Student: The target is a putative transcriptional regulator from Thiovulum sp. ES, or possibly one domain of it: MEQKEAKNEENLVKKTCRELGITQKELAEYFGVTPKAVSNWATQKHKLPTNFYFLIDLIKTQRKYNSLMNAINNH

The starting nanobody, numbered sequentially along its chain, is: QVQLVESGGGLVQPGRSLRLSCAASGYFLPILRWAWYRQAPGKQRELVASIYIGGSTNYADSVKGRFTISRDNGKNTVYLQMNSLKPEDTAVYYCNVDRNNKWGQGTQVTVSS

Co-folded model of the target and the binder:
């Protein structure tokens, strides 16, 4: 049985966590919210915090920076 | 390059308190996560406490209720308030930013009579 909308193979929260290499628990920790609140973002399209994409971009930038610096420091 | 300078360690008697500080410099991004680790001789470095930019904190079970992590965003500094110190807390304490692989020299905490 298919859902009404065919786009539910990977919701925004799962995709975000996979791309960042973190759990939903840690995603919640970055935003200062409960894991329940994070779960609700996946099911409620209009409930993302105002800073959602900004903070995600910061986390991505920090991980790229750390990868570069770790490669430098290990040699 | 990030540089991390830990301070505030010392020799104290059991039951006393210490406050550790760590300043970060040469880091060009907002710090999203601070952590304190400790390493006793012959043991692996272990996470003691962490604080995220959103305010969430985590503590090792062995320090819950005794240690408090906090930060000062304006000074790029993290703190660890350590109350009710025990001999088991004896270690070199290190701070860390954003899970980076760069470490400072640490600060020695020794709890002994």

Tutor: All structures and outcomes here are computed predictions, with no experimental check.

Student: The first candidate is Y52K. The binder's Y52, in CDR2, hydrogen-bonds to the target's E26 and E29 and rests against both and Y30. Is weaker binding expected?

Tutor: Yes, weaker binding is predicted, so the starting design stays. Lysine forms a salt bridge with E29 and still touches Y30, but loses E26, as does the binder's R99. One new charge pair apparently cannot replace a ring that engages both glutamates.

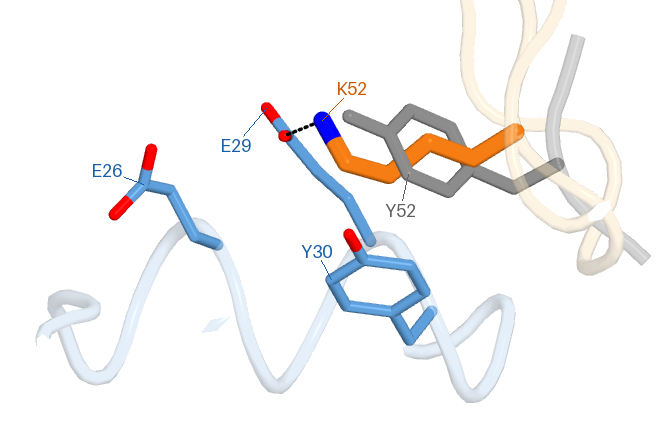
Y52K beside target E26, E29 and Y30, with the old side chain gray, the new one orange and target residues blue. Here and below, any dashes link polar atoms that lie close in one sampled model; only those that persist from model to model count as bonds in the text.

Student: In CDR1, Y27 lies against the target's Y65. What does Y27Q do to predicted affinity?

Tutor: It raises predicted affinity and becomes the running best. Glutamine gives up Y65 and hydrogen-bonds to the target's Q62, a pairing of amides that may suit this spot better. In CDR3, N101 gains a hydrogen bond to target N70, while N100 loses one to target N66.

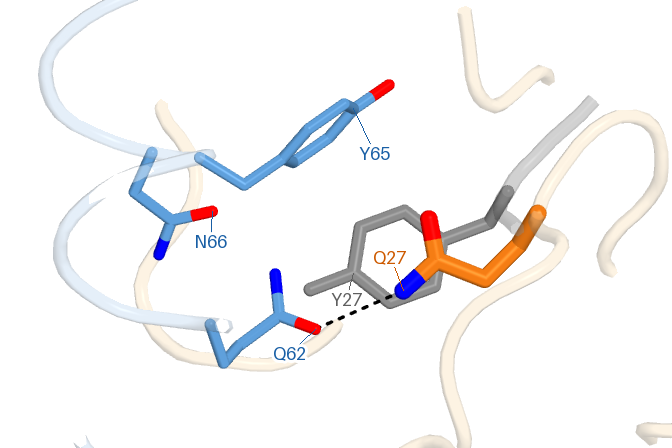
Y27Q with target Q62, Y65 and N66.

Student: N101 now touches and hydrogen-bonds to the target's N70. What would you expect from N101D?

Tutor: It is predicted to weaken binding. Aspartate keeps the contact but loses that bond, perhaps because its side chain cannot donate one. The binder's R99 also ends up near the target's like-charged R63.

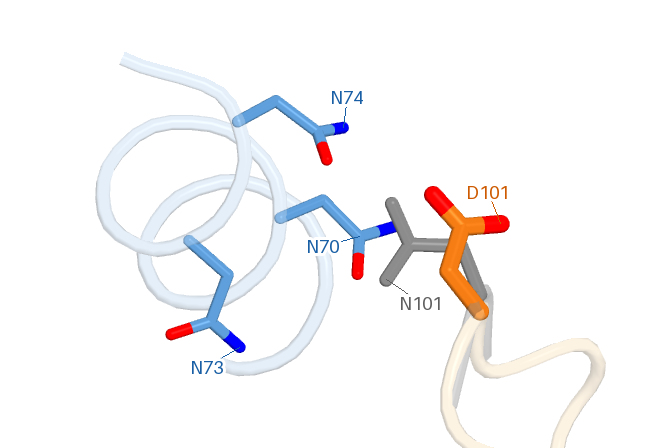
N101D with target N70, N73 and N74.

Student: In CDR1, F28 has no consistent target contact and R33 only grazes the target's E26. Is the F28P, R33P variant predicted to be a stronger binder?

Tutor: No, it is predicted to be far weaker, with no reliable placement on the target. Prolines restrict the backbone and may distort the loop, but either swap could be responsible.

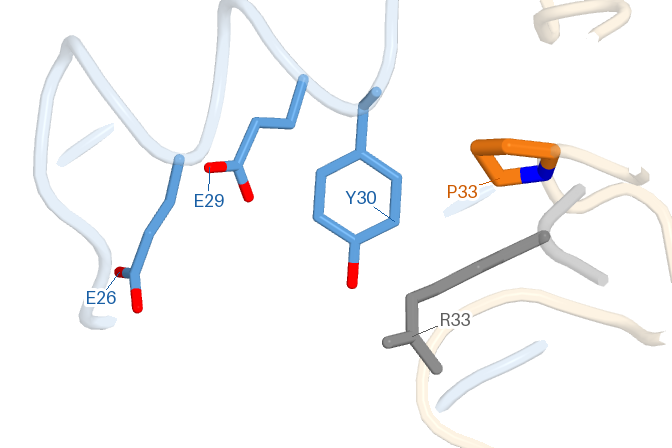
R33P with target E26, E29 and Y30.

Student: L32, in CDR1, nestles against the target's Y30, L58 and I59, and N101 bonds to its N70. Is L32I with N101D expected to make the binder stick better?

Tutor: No, modelled binding gets much worse, and no dependable complex emerges. N101D alone costs less, which suggests that isoleucine's branching near the backbone adds to the harm.

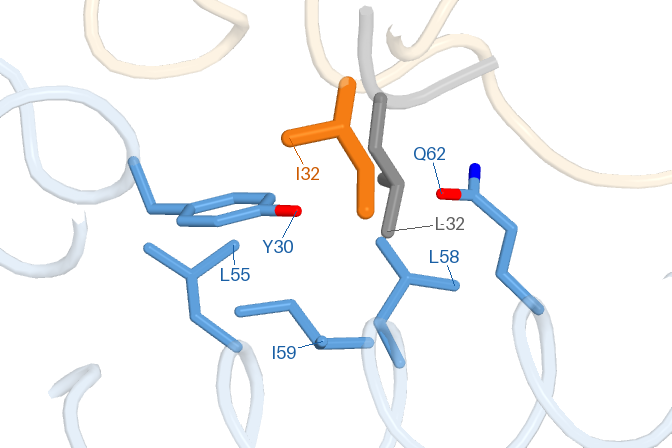
L32I with target Y30, L58 and I59.

Student: L29, in CDR1, touches the target's T61, Q62 and Y65. S56, in CDR2, touches its E29 and hydrogen-bonds to that residue's backbone. Is L29R with S56T bad news?

Tutor: No, good news: predicted binding rises, and both swaps join Y27Q in the running best. Arginine keeps Y65 and hydrogen-bonds to Q62, threonine preserves serine's contacts, and N100 regains its bond to target N66. Arginine's long stem and polar tip plausibly suit that surface, though neither swap can be credited separately.

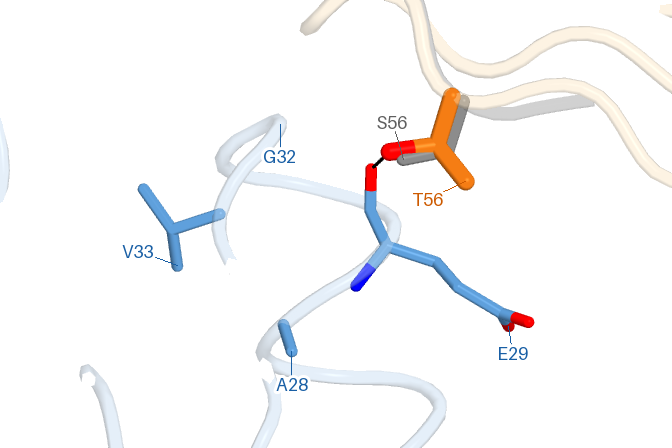
S56T with target A28, E29, G32 and V33.

Student: I53, in CDR2, only brushes the target's Y30 and L55. Is weaker binding expected from I53D?

Tutor: Yes, far weaker binding is predicted, with no trustworthy binding arrangement. Such light contacts don't explain that. A charge may be costly beside these hydrophobic residues, or isoleucine may support the loop.

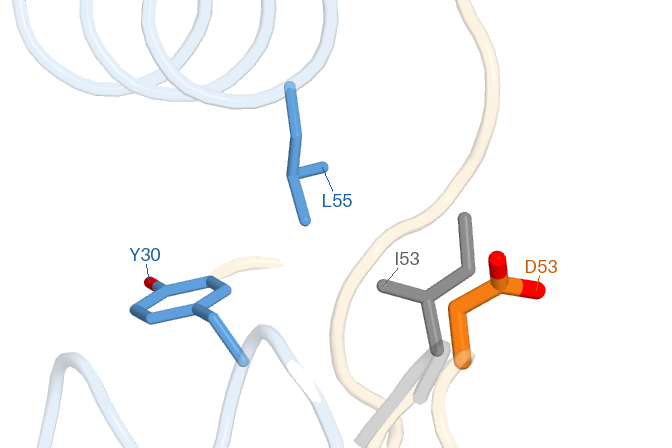
I53D with target Y30 and L55.

Student: T56 holds the hydrogen bond to the backbone of target E29. What does T56I do to modelled affinity?

Tutor: It lowers predicted affinity. Isoleucine touches E29 and also the target's G32, but has no hydroxyl to make the bond. That group, shared by serine and threonine, seems worth more than extra contact.

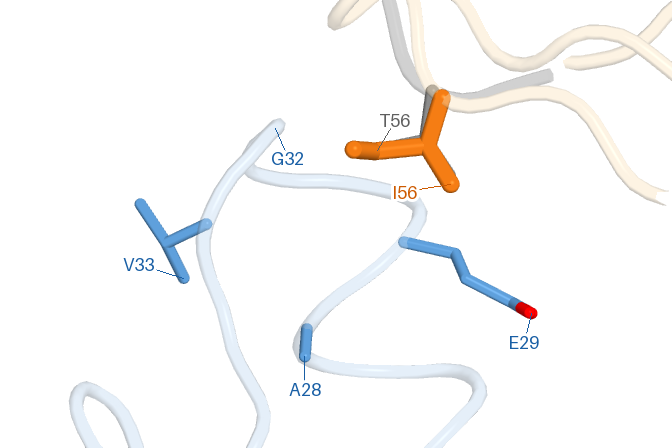
T56I with target E29 and G32.

Student: L32 sits against target Y30, L58 and I59, and N100 hydrogen-bonds to target N66. What would you expect from L32Y with N100M?

Tutor: Much weaker binding is predicted, and the complex cannot be placed with confidence. Tyrosine may be too bulky for leucine's site, and methionine lacks asparagine's amide, but their effects can't be separated.

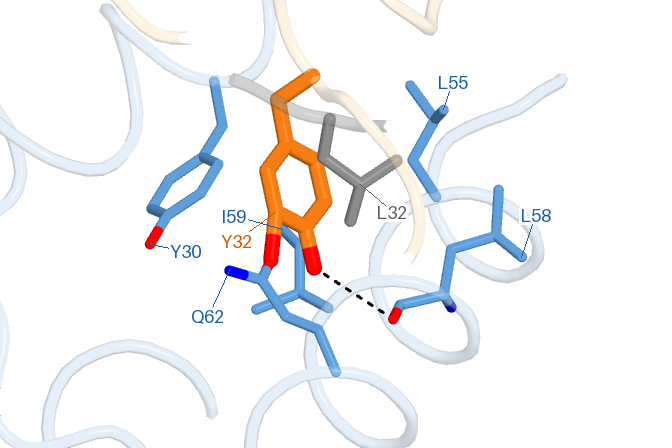
L32Y with target Y30, L58 and I59.

Student: Take L32D alone, replacing the leucine against that same target patch. Is it predicted to be a stronger binder?

Tutor: No, it is computed to be far weaker, without a convincing bound position. This single swap shows that the position matters. Aspartate probably brings an uncompensated charge to a greasy surface that leucine covers well.

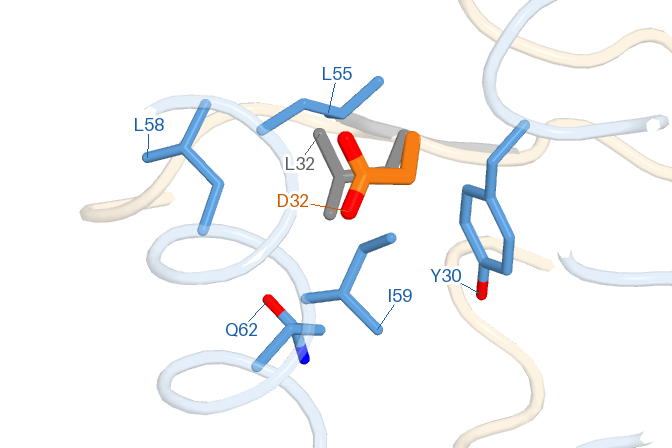
L32D, laid onto the earlier design's pose, with target Y30, L58 and I59.

Student: The binder's R99, in CDR3, forms a salt bridge with the target's E26, while L32 covers that patch. Is L32I with R99H expected to improve sticking?

Tutor: No, predicted binding is much worse. Isoleucine keeps leucine's partners and adds target Q62, but histidine loses the salt bridge and only skims target Y30 and N66. Y52 also lets go of E26, and Q27 loses its bond to Q62. Losing E26 is a plausible cause, though L32I may contribute, since both candidates carrying it fare badly.

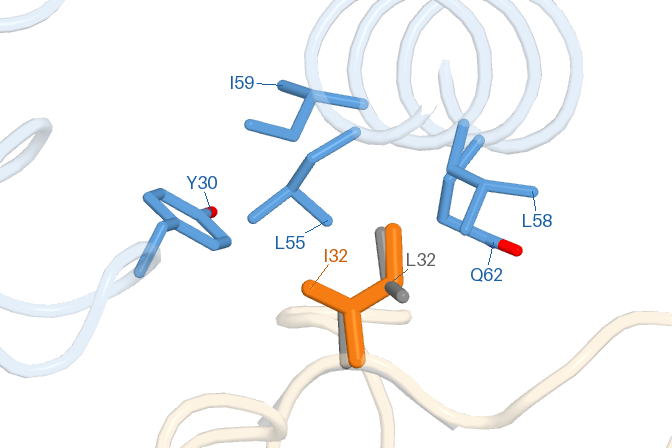
L32I with target Y30, L58, I59 and Q62.

Student: P30, in CDR1, rests on the target's L58, and N100 bonds to its N66. Is P30E with N100D bad news?

Tutor: Yes, modelled binding suffers. Glutamate hardly reaches target Q62, aspartate hardly reaches N66, and Q27 and R29 both lose their bonds to Q62. Either a changed CDR1 shape or the missing amide could be behind it.

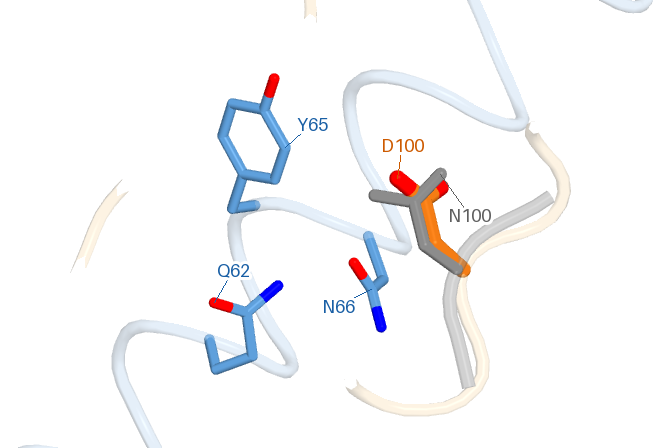
N100D with target Q62, Y65 and N66.

Student: Y52 hydrogen-bonds to target E26 and E29. D98, in CDR3, touches target Q62 and bonds to N66 through its own backbone. Is weaker binding expected from Y52F with D98A?

Tutor: Yes, much weaker binding is predicted, and no credible complex forms. Phenylalanine lacks the hydroxyl for bonding to the glutamates, which fits the lysine result, but D98A could matter too.

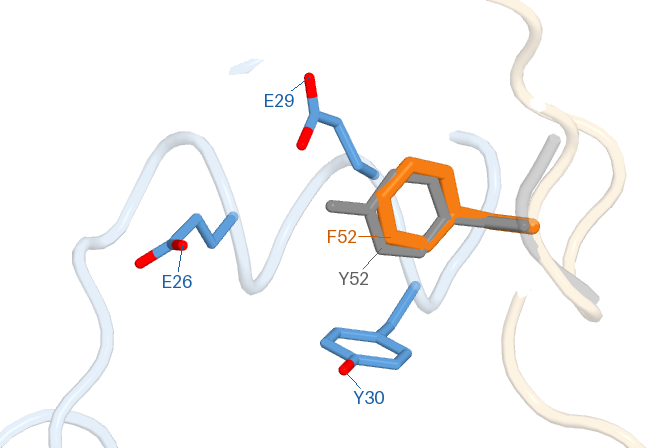
Y52F with target E26, E29 and Y30.

Student: Q27 bonds to the target's Q62, and R99 pairs with its E26. What does Q27L with R99I do to predicted affinity?

Tutor: It lowers computed affinity. Leucine finds no lasting partner, and isoleucine lies against target Q62 and Y65 instead of E26. N100 picks up target M69, but Y52 loses E26 and R29 loses Y65. The new packing apparently doesn't repay the lost polar contacts, though the blame can't be divided.

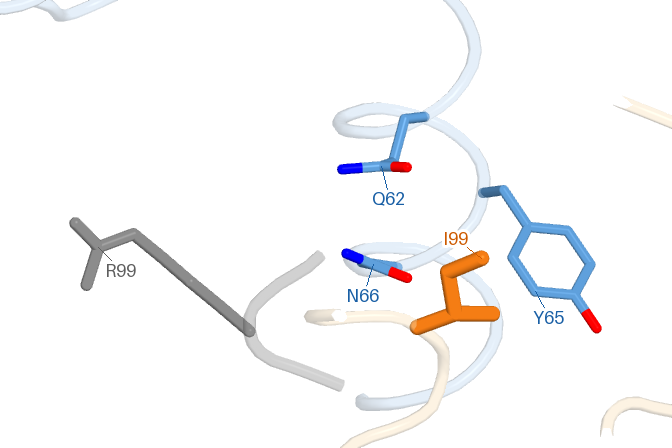
R99I, with the old binder laid onto the new pose, beside target Q62, Y65 and N66.

Student: The binder's R33 makes only glancing contact with target E26. What would you expect from R33D?

Tutor: Far weaker binding is predicted. Aspartate gains a hydrogen bond to target Y30, yet Y52 loses E26 and Q27 loses its bond to Q62. Reversing the charge near E26 probably repels it, so even a lightly touching residue can matter.

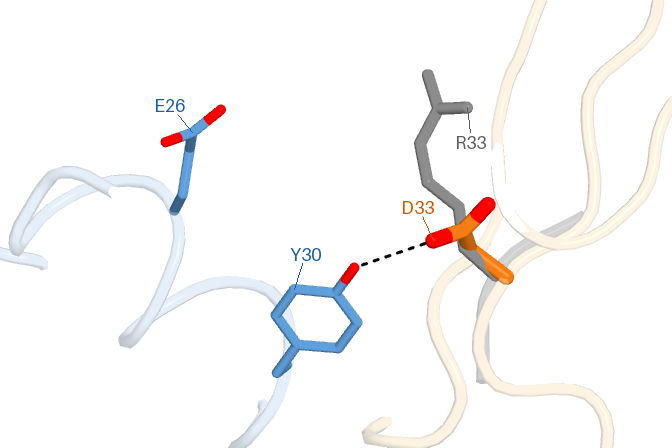
R33D with target E26 and Y30.

Student: R99 has its salt bridge to target E26, and N101 its hydrogen bond to target N70. Is the R99N, N101H variant expected to be a stronger binder?

Tutor: No, it is predicted to be weaker. Asparagine makes only faint contact with target E26, Y30 and N66, while histidine leans on M69 and N70 without the hydrogen bond. Either loss could account for the drop.

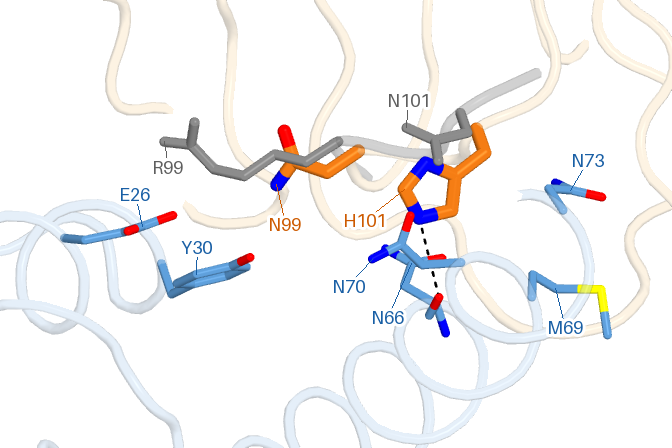
R99N and N101H with target E26, Y30, N66, M69 and N70.

Student: Which design is best overall?

Tutor: The one carrying Y27Q, L29R and S56T. It is predicted to bind better than the start, with moderate confidence in its interface: QVQLVESGGGLVQPGRSLRLSCAASGQFRPILRWAWYRQAPGKQRELVASIYIGGTTNYADSVKGRFTISRDNGKNTVYLQMNSLKPEDTAVYYCNVDRNNKWGQGTQVTVSS

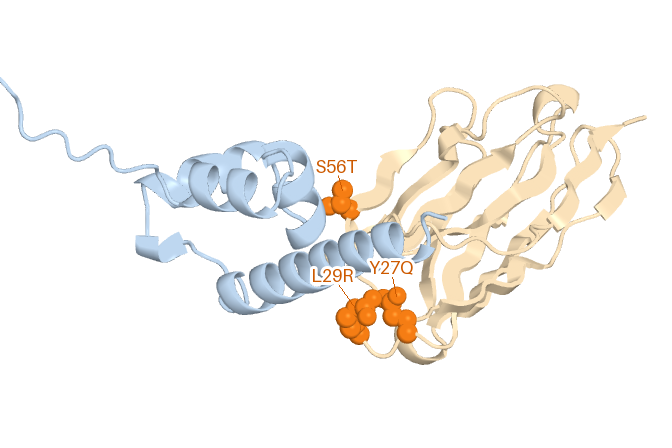
The final complex, with the target pale blue, the binder pale orange and side chains that differ from the start as orange spheres.

Student: What does this target want from a binder?

Tutor: The predictions favor leucine at binder position 32 against the target's hydrophobic Y30, L58 and I59, with P30 and I53 kept alongside. At the target's acidic E26 and E29, they favor hydrogen-bond donors and positive charge: tyrosine at 52, a small hydroxyl side chain at 56, and arginine at 33 and 99. The binder's N58 bond to E29 and G54 backbone bond to Y30 complete that side, though neither is varied.

Toward the target's Q62, N66 and N70, they favor polar partners: glutamine at 27, arginine at 29, and asparagine at 100 and 101, with D98 retained. The evidence for positions 29, 30 and 98 to 100 comes only from paired swaps.

They disfavor aspartate at 32, 33, 53 or 101, probably extra prolines in CDR1, and trading hydrogen bonds or the E26 salt bridge for more nonpolar contact.